# Fitting a nanobody to a helical Clostridium protein

A protein surface that mixes carboxylates, amides and aromatic rings poses a chemical problem: a binder must displace water while making up for the polar interactions it interrupts. The target here, the UPF0122 protein KHW57_04415 from Clostridium sp., presents such a surface, mostly on helices.

Target sequence: MEEFIYYNELYDIYKPLLTIKQQQYFEEYYYNNLSLSEISENYDISRNAISKQINVIRDKLKDYENKLNLHTKKEKIYKALESTSDHAVAEIIKNII

Starting nanobody: QVQLVESGGGLVQAGGSLRLSCAASGSIIDYINAGWYRQAPGKQRELVATINNEGKINYADSVKGRFTISRDNAKNTVYLQMNSLKPEDTAVYYCRHLIREGFRYGLYWGQGTQVTVSS

Computed backbone of the complex, before any changes:
């Protein structure tokens, strides 16, 4: 379950680096909670091909994070903001990043 | 912090109907997906129905044509109308929400509501 959440968080950051088709497959599986069989029927592609595409997308998201560390950096910044008493500035920063 | 509270469960005879409600606490809900799952004794939790933030709905094959999911965005509440109930529908029903909170996502479950369908 935590891995499911993690991939959604990576996707929110790195979505623009994926192809439109990859975005569609990810969202059907993770956002719309469709099974691989349901996606297979909707897109007229084999279940094995969808499974491979989901794995490719996961690998890309992890690779982007390994190289860019944007999720890790956001996490550190949000954590640091929890310890500040300047809540107005904290909210401004959260809206930028 | 989001809390989900289910209601509407109970005992009903086969062929009857029940309407489940799942109210989400909190002032602003940026939900991605909301749904109902159920777990019968000795079985794994299974999907019943989902609705996403664009109105796309998915049903398990076992409930298609009998169950209807809907959402009232003003009340942050998702419903499951269950018609033509069968003893096989007996289970604890859980609501689940996938919600975006800033850069974080949260997956939230209700405590469950018992549905018992007698023959």
């Amino acid at each position: 379950m935590e891995e499911f959440i993690y991939y959604n968080e990576l996707y929110d950051i790195y979505k623009p680096l994926l192809t439109i088709k990859q975005q569609q497959y990810f969202e059907e599986y993770y956002y719309n909670n469709l099974s691989l069989s349901e996606i297979s029927e909707n897109y007229d592609i084999s279940r094995n091909a969808i499974s491979k595409q989901i794995n490719v997308i996961r690998d890309k998201l992890k690779d982007y994070e390994n190289k860019l560390n944007l999720h890790t950096k956001k996490e550190k910044i949000y954590k640091a903001l929890e310890s500040t008493s300047d809540h107005a500035v904290a909210e401004i920063i959260k809206n930028i990043i | 912090q989001v809390q989900l509270v289910e209601s509407g469960g109970g005992l009903v005879q086969a062929g009857g109907s029940l309407r489940l409600s799942c109210a989400a606490s909190g002032s602003i809900i940026d939900y991605i997906n909301a749904g109902w799952y159920r777990q019968a004794p000795g079985k794994q939790r299974e999907l019943v129905a989902t609705i996403n933030n664009e109105g796309k709905i998915n049903y398990a094959d076992s409930v298609k044509g009998r169950f209807t999911i809907s959402r009232d965005n003003a009340k942050n509440t998702v419903y499951l109308q269950m018609n033509s109930l069968k003893p096989e529908d007996t289970a604890v029903y859980y609501c689940r929400h996938l919600i975006r909170e800033g850069f974080r996502y949260g997956l939230y479950w209700g405590q469950g509501t018992q549905v018992t369908v007698s023959s």

All structures and outcomes here are computed predictions, and none comes from an assay. Numbering runs sequentially along each chain and follows no antibody scheme. Every mutation is in the nanobody, whose binding loops are CDR1, CDR2 and CDR3. Each mutant is built on and compared with the best design so far, called the reference.

## Aspartate at 33, lysine at 59

Does aspartate in place of Asn33, with lysine in place of Tyr59, cost any predicted binding? Yes, predicted binding is lost, and no reliable pose emerges.

The nanobody's Asn33, in CDR1, rests against target Tyr31 and hydrogen-bonds to its backbone, while Tyr59 in CDR2 only grazes target Glu38. Aspartate lacks the amide's hydrogen-bond donor, which may matter, but either mutation could be responsible.

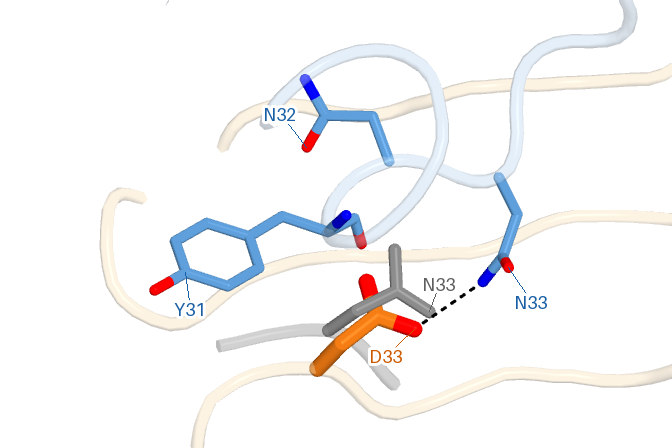
Aspartate in place of nanobody Asn33 near target Tyr31, Asn32 and Asn33, with the old side chain gray, the new one orange and target residues blue. Only one of the repeated predictions is pictured each time, with dashes for its possible hydrogen bonds; the text follows the consensus of the predictions, so the two can differ.

## Threonine at 32, methionine at 98

Does threonine in place of Ile32, with methionine in place of Leu98, bring stronger predicted binding? No, it roughly matches the reference, which stays.

In CDR1, the smaller threonine nearly loses isoleucine's contact with target Tyr31. In CDR3, methionine lies against target Ile5 and Asn8, whereas leucine meets Phe4. Elsewhere, the two chains' Asn33 residues form a hydrogen bond, while nanobody Tyr105 loses its bond to target Tyr31. Gains and losses may cancel.

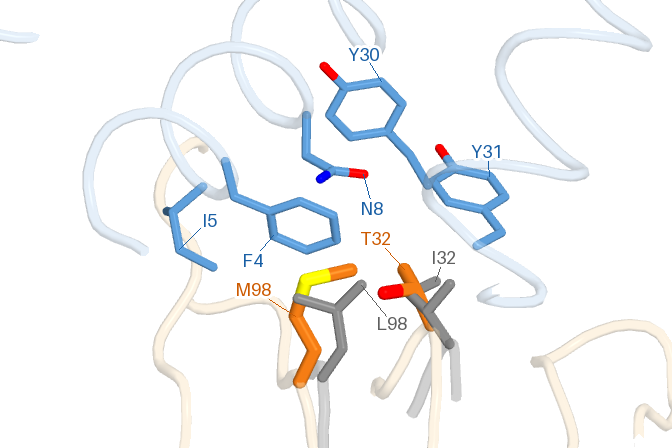
Methionine in place of Leu98 and threonine in place of Ile32, with target Phe4, Ile5, Asn8, Tyr30 and Tyr31.

## Histidine at 33

Would histidine in place of Asn33 give a better predicted binder? No, a worse one, with an uncertain pose.

This mutation isolates the position. Histidine can donate a hydrogen bond, but its bulkier ring may not reach the backbone of target Tyr31 as asparagine does. That both histidine and aspartate accompany losses suggests a need for a small, neutral amide.

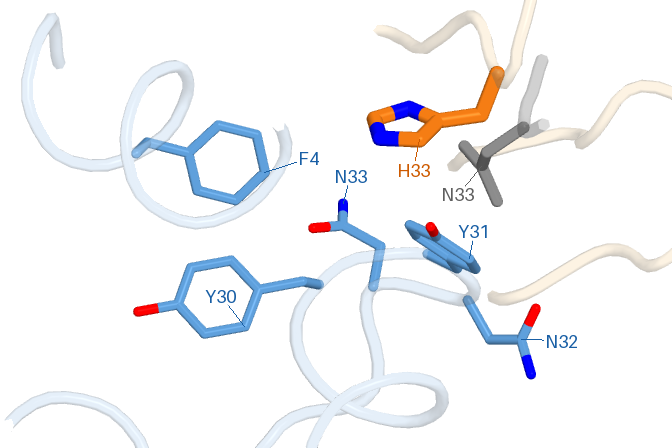
Histidine in place of nanobody Asn33, with target Phe4, Tyr30, Tyr31, Asn32 and Asn33.

## Glutamate at 104

Does glutamate in place of Arg104 raise predicted binding? It doesn't; it lowers it sharply, leaving no dependable pose.

Arg104, in CDR3, lies against target Glu75 and forms a salt bridge with it. Reversing the charge probably turns that attraction into repulsion.

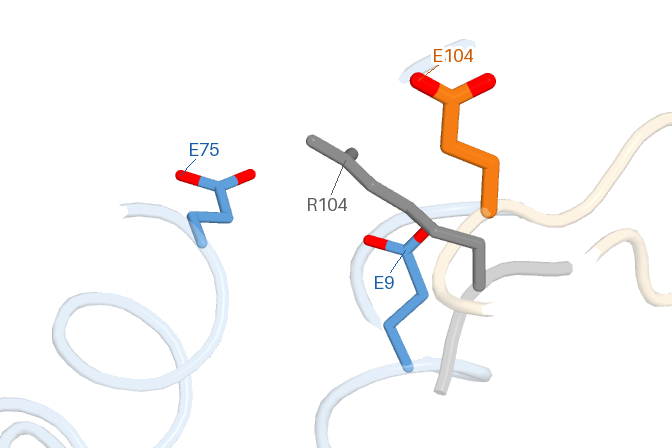
Glutamate in place of Arg104, with target Glu9 and Glu75.

## Threonine at 103, histidine at 104

Is there a predicted cost to threonine in place of Phe103 with histidine in place of Arg104? Yes, a large one, and the pose becomes uncertain.

Phe103, in CDR3, nestles among target His71, Lys74, Glu75 and Tyr78. Threonine offers much less surface, while histidine is shorter than arginine and mostly uncharged. Packing and the salt bridge may both suffer, in unknown proportions.

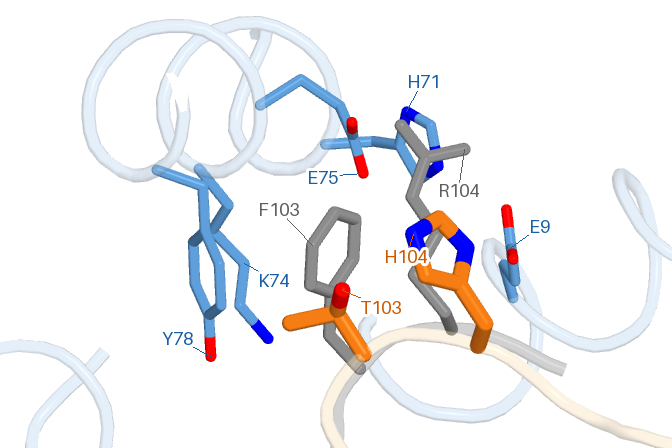
Threonine in place of Phe103 and histidine in place of Arg104, with target Glu9, His71, Lys74, Glu75 and Tyr78.

## Arginine at 59, lysine at 102

Does arginine in place of Tyr59, with lysine in place of Gly102, strengthen modelled binding? No, it weakens, and no pose is convincing.

Tyr59 only brushes the target, and Gly102 in CDR3 makes no steady contact. Lost contacts therefore explain little, and adding positive charge is evidently not enough.

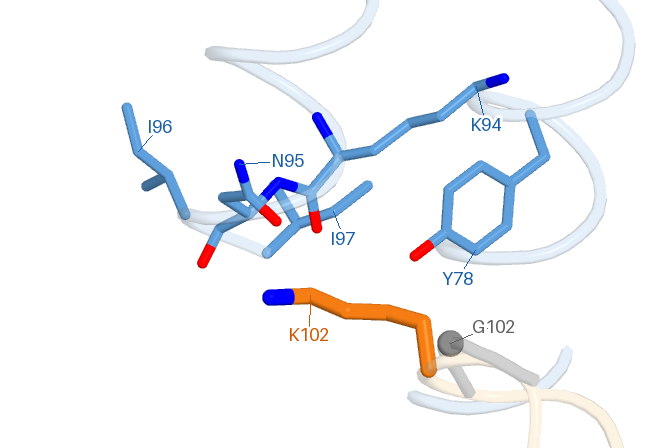
Lysine in place of Gly102, with target Tyr78, Lys94, Asn95, Ile96 and Ile97.

## Leucine at 52, lysine at 96

Would leucine in place of Asn52, with lysine in place of Arg96, make a better predicted binder? No, a worse one, without a settled pose.

Asn52, in CDR2, sits against target Asn32 and hydrogen-bonds to it, which a leucine side chain cannot do. Arg96, in CDR3, scarcely reaches target Asn33. The missing hydrogen bond is a plausible cause, though neither mutation is tested alone.

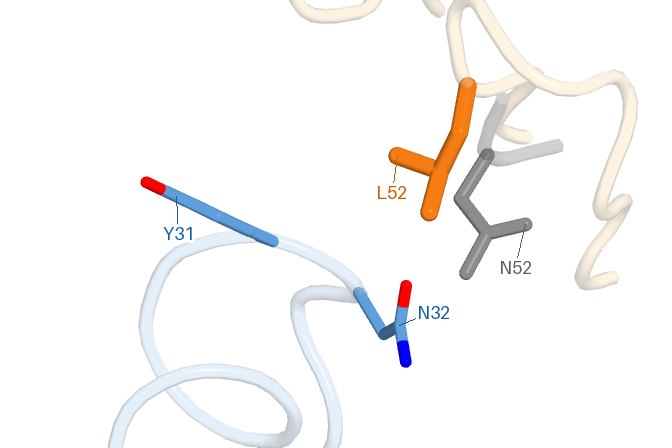
Leucine in place of Asn52, with target Tyr31 and Asn32.

## Glutamine at 103

Does glutamine in place of Phe103 raise computed binding? It doesn't; it lowers it, and the pose is unreliable.

A flexible, polar amide probably substitutes poorly for a flat ring against target His71, Tyr78 and the hydrocarbon portions of Lys74 and Glu75. Here the loss belongs to position 103 alone.

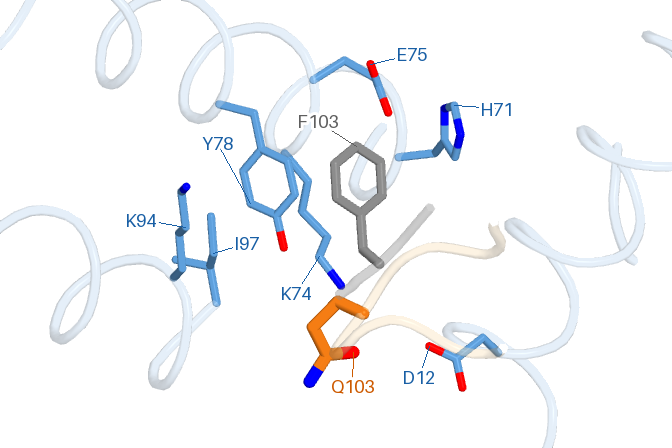
Glutamine in place of Phe103, with target Asp12, His71, Lys74, Glu75, Tyr78, Lys94 and Ile97.

## Aspartate at 52, tryptophan at 98

Does aspartate in place of Asn52, with tryptophan in place of Leu98, cost predicted binding? Yes, it falls, and no trustworthy pose remains.

Aspartate puts a charge where a neutral amide meets target Asn32. Tryptophan may be too bulky for leucine's spot against target Phe4. Either could account for the decline.

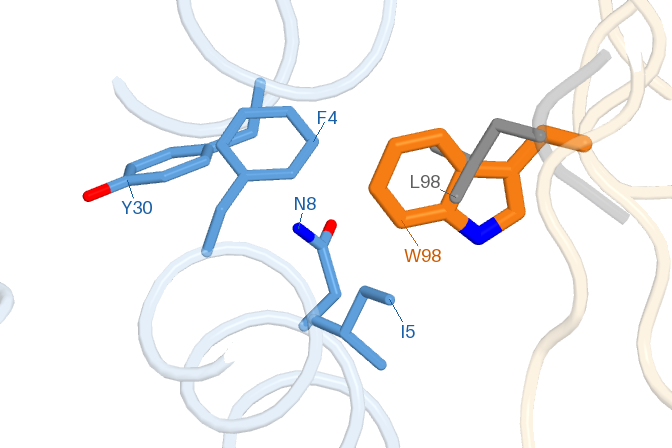
Tryptophan in place of Leu98, with target Phe4, Ile5, Asn8 and Tyr30.

## Tryptophan at 103

Does tryptophan in place of Phe103 bring stronger predicted binding? Yes, and this mutant becomes the reference.

Tryptophan meets the same target residues: His71, Lys74, Glu75 and Tyr78. Its broader ring may cover them more fully, consistent with an aromatic preference here. Meanwhile, nanobody Arg104 gains contact with target Glu9, and Asn52 stops packing against target Asn32.

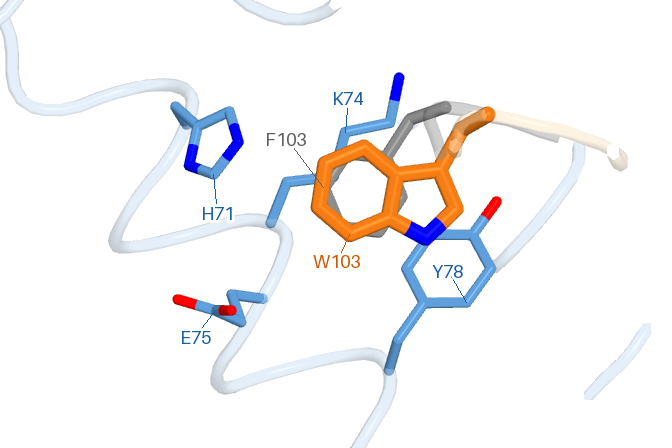
Tryptophan in place of Phe103, with target His71, Lys74, Glu75 and Tyr78.

## Serine at 28, arginine at 58

Would serine in place of Ile28, with arginine in place of Asn58, give a better predicted binder? Yes, and both mutations join Trp103 in the reference.

In CDR2, Asn58 rests on target Leu34, whereas the longer, positive arginine lies along target Glu28 and forms a salt bridge. Nanobody Leu107 also gains contact with target Phe4. Neither residue at CDR1 position 28 touches the target steadily, so the bridge is the likelier explanation, though serine could help indirectly.

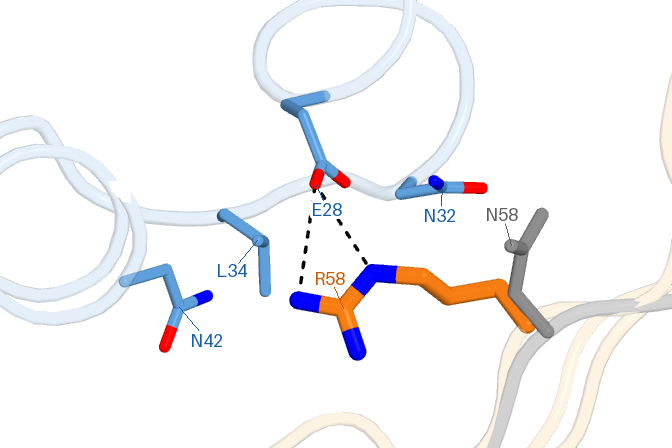
Arginine in place of Asn58, with target Glu28, Asn32, Leu34 and Asn42 and the old binder laid onto the new pose.

## Phenylalanine at 102

Does phenylalanine in place of Gly102 raise predicted binding? It doesn't; it lowers it.

Glycine now skims target Tyr78, and the added ring makes only glancing contact with Tyr78 and Lys94. Elsewhere, nanobody Asn33 loses its hydrogen bond to the backbone of target Tyr31, and Leu107 leaves target Phe4. The loop may need glycine's flexibility, which would also fit the earlier mutant carrying lysine here.

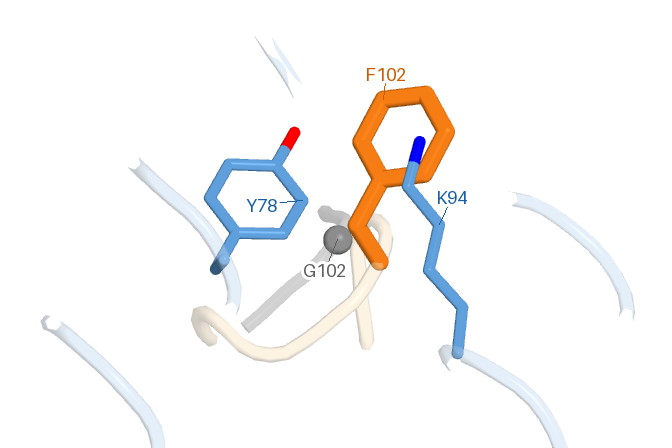
Phenylalanine in place of Gly102, with target Tyr78 and Lys94.

## Tyrosine at 100, valine at 104

Does tyrosine in place of Arg100, with valine in place of Arg104, cost any modelled binding? Yes, a great deal, and the pose is no longer reliable.

In the reference, these CDR3 arginines form salt bridges: Arg100 with target Asp12, and Arg104 now with target Glu9. Neutral replacements can make neither. Their shares cannot be separated, but every mutant lacking Arg104 fares much worse in the predictions.

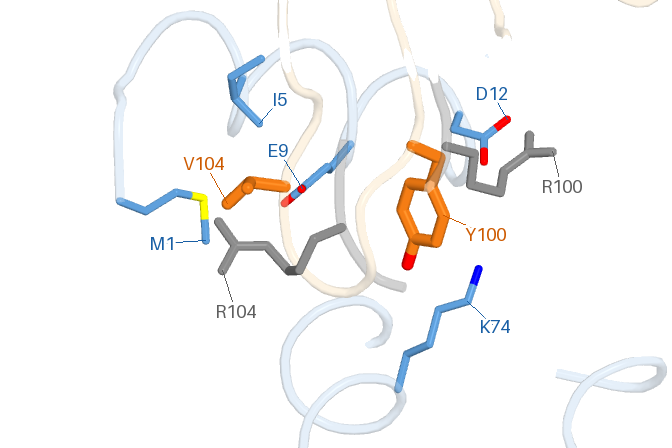
Tyrosine in place of Arg100 and valine in place of Arg104, laid onto the earlier design's pose, with target Met1, Ile5, Glu9, Asp12 and Lys74.

## Glutamate at 58, valine at 98

Does glutamate in place of Arg58, with valine in place of Leu98, strengthen predicted binding? No, it weakens greatly.

The salt bridge to target Glu28 disappears, and the new carboxylate sits near target Glu38, where repulsion is likely. The pose shifts, with valine meeting target Phe4 while the reference's leucine meets Tyr31. Nanobody Ile32 and Asn33 also lose their hold on that tyrosine. Charge reversal is a plausible cause, but the shorter valine may contribute.

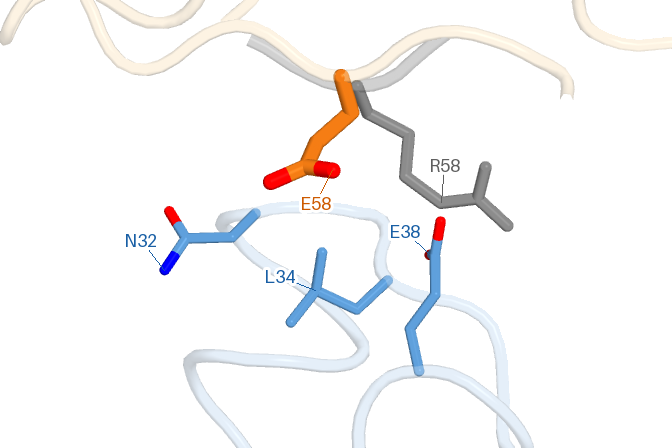
Glutamate in place of Arg58, with target Asn32, Leu34 and Glu38 and the old binder laid onto the new pose.

## Phenylalanine at 103 and 105

Would phenylalanine in place of both Trp103 and Tyr105 give a better predicted binder? Yes, and this mutant becomes the reference, retaining Ser28 and Arg58.

Position 103 keeps its target partners. Phe105, in CDR3, still lies against target Asn8, Glu9 and Asp12 and keeps a backbone hydrogen bond to Glu9, but loses the Ile5 contact and tyrosine's hydrogen bond to Asp12. Nanobody Asn52 gains contact with target Tyr31.

These contacts do not readily explain the gain. Perhaps the hydroxyl's bond does not repay the cost of shedding water. Tryptophan's earlier advantage at 103 points toward Phe105 as the helpful mutation, but no mutant isolates it.

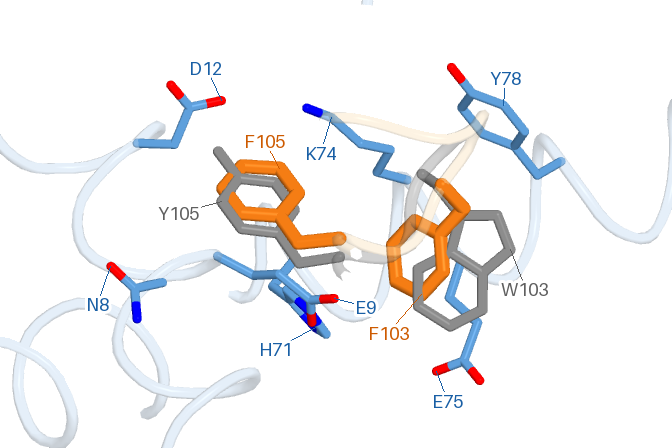
Phenylalanine in place of Tyr105 and Trp103, with target Asn8, Glu9, Asp12, His71, Lys74, Glu75 and Tyr78.

## Leucine at 32, methionine at 103

Does leucine in place of Ile32, with methionine in place of Phe103, raise computed binding? It doesn't; it lowers it.

Methionine keeps the ring's target partners but lacks its flat face, and leucine only brushes target Tyr31 and Asp12. Nanobody Asn33 trades its hydrogen bond to the backbone of target Tyr31 for one to Asn32, and Asn52 loses contact with that tyrosine. Arg104 regains a bridge to target Glu75, apparently too little to compensate. Either mutation may drive the loss.

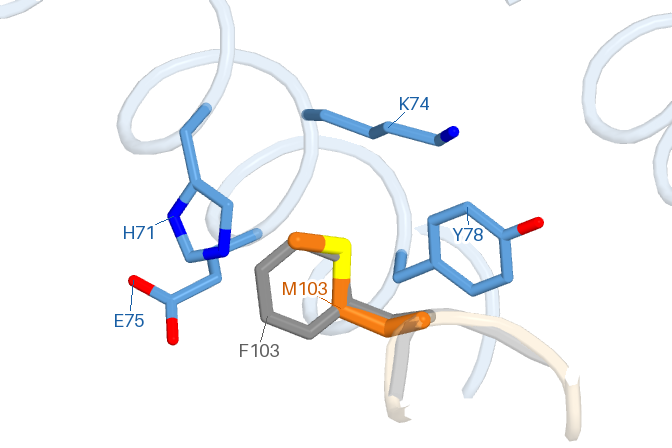
Methionine in place of Phe103, with target His71, Lys74, Glu75 and Tyr78.

## Arginine at 107

Does arginine in place of Leu107 cost predicted binding? Yes, heavily, and no credible pose remains.

Leu107, in CDR3, rests against target Met1 and Phe4. These nonpolar neighbors probably cannot repay the cost of stripping water from arginine's charge, however acidic the wider site is.

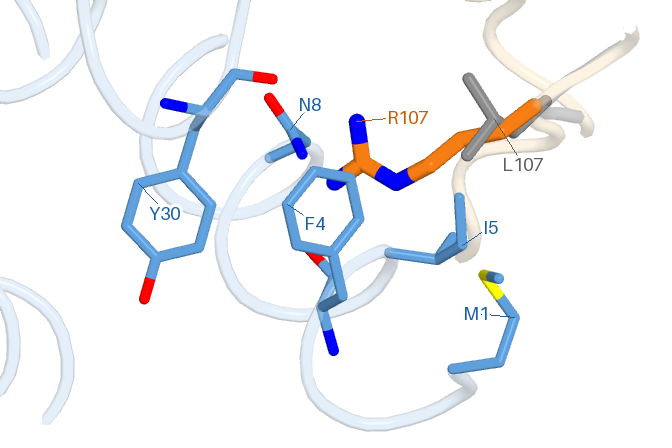
Arginine in place of Leu107, laid onto the earlier design's pose, with target Met1, Phe4, Ile5, Asn8 and Tyr30.

## What this target wants from a binder

The best design carries serine in place of Ile28, arginine in place of Asn58 and phenylalanine in place of Tyr105, with its original Phe103 restored. It is predicted to bind far better than the starting nanobody, and its interface is modelled with confidence.

Final nanobody: QVQLVESGGGLVQAGGSLRLSCAASGSSIDYINAGWYRQAPGKQRELVATINNEGKIRYADSVKGRFTISRDNAKNTVYLQMNSLKPEDTAVYYCRHLIREGFRFGLYWGQGTQVTVSS

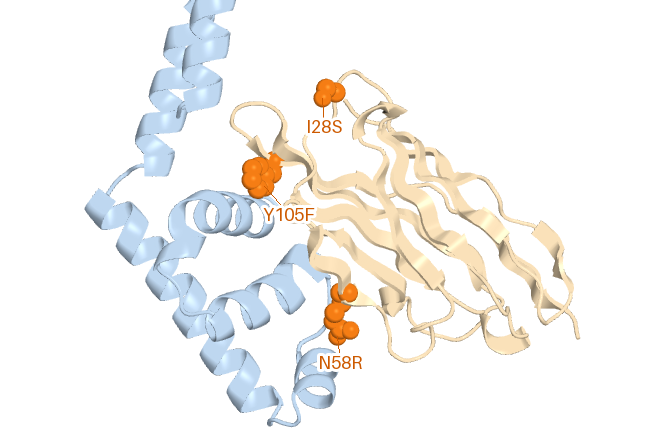
The whole final complex, with the target pale blue, the binder pale orange and side chains that differ from the start as orange spheres.

The predictions favor positive charge where it has an acidic partner: nanobody Arg58 with target Glu28, Arg100 with Asp12, and Arg104 with Glu9 or Glu75. They favor an aromatic ring at 103 against target His71, Lys74, Glu75 and Tyr78, phenylalanine at 105 along the target helix bearing Asn8, Glu9 and Asp12, and nonpolar leucine at 107 against target Met1 and Phe4.

Around target Tyr31, they favor the nanobody's small Asn33 amide bonding to the backbone and, less certainly, Ile32, Asn52 and a medium-sized nonpolar residue at 98. They argue against acids at nanobody positions 58 and 104, nonaromatic residues at 103, bulk at Gly102 and charge at Leu107.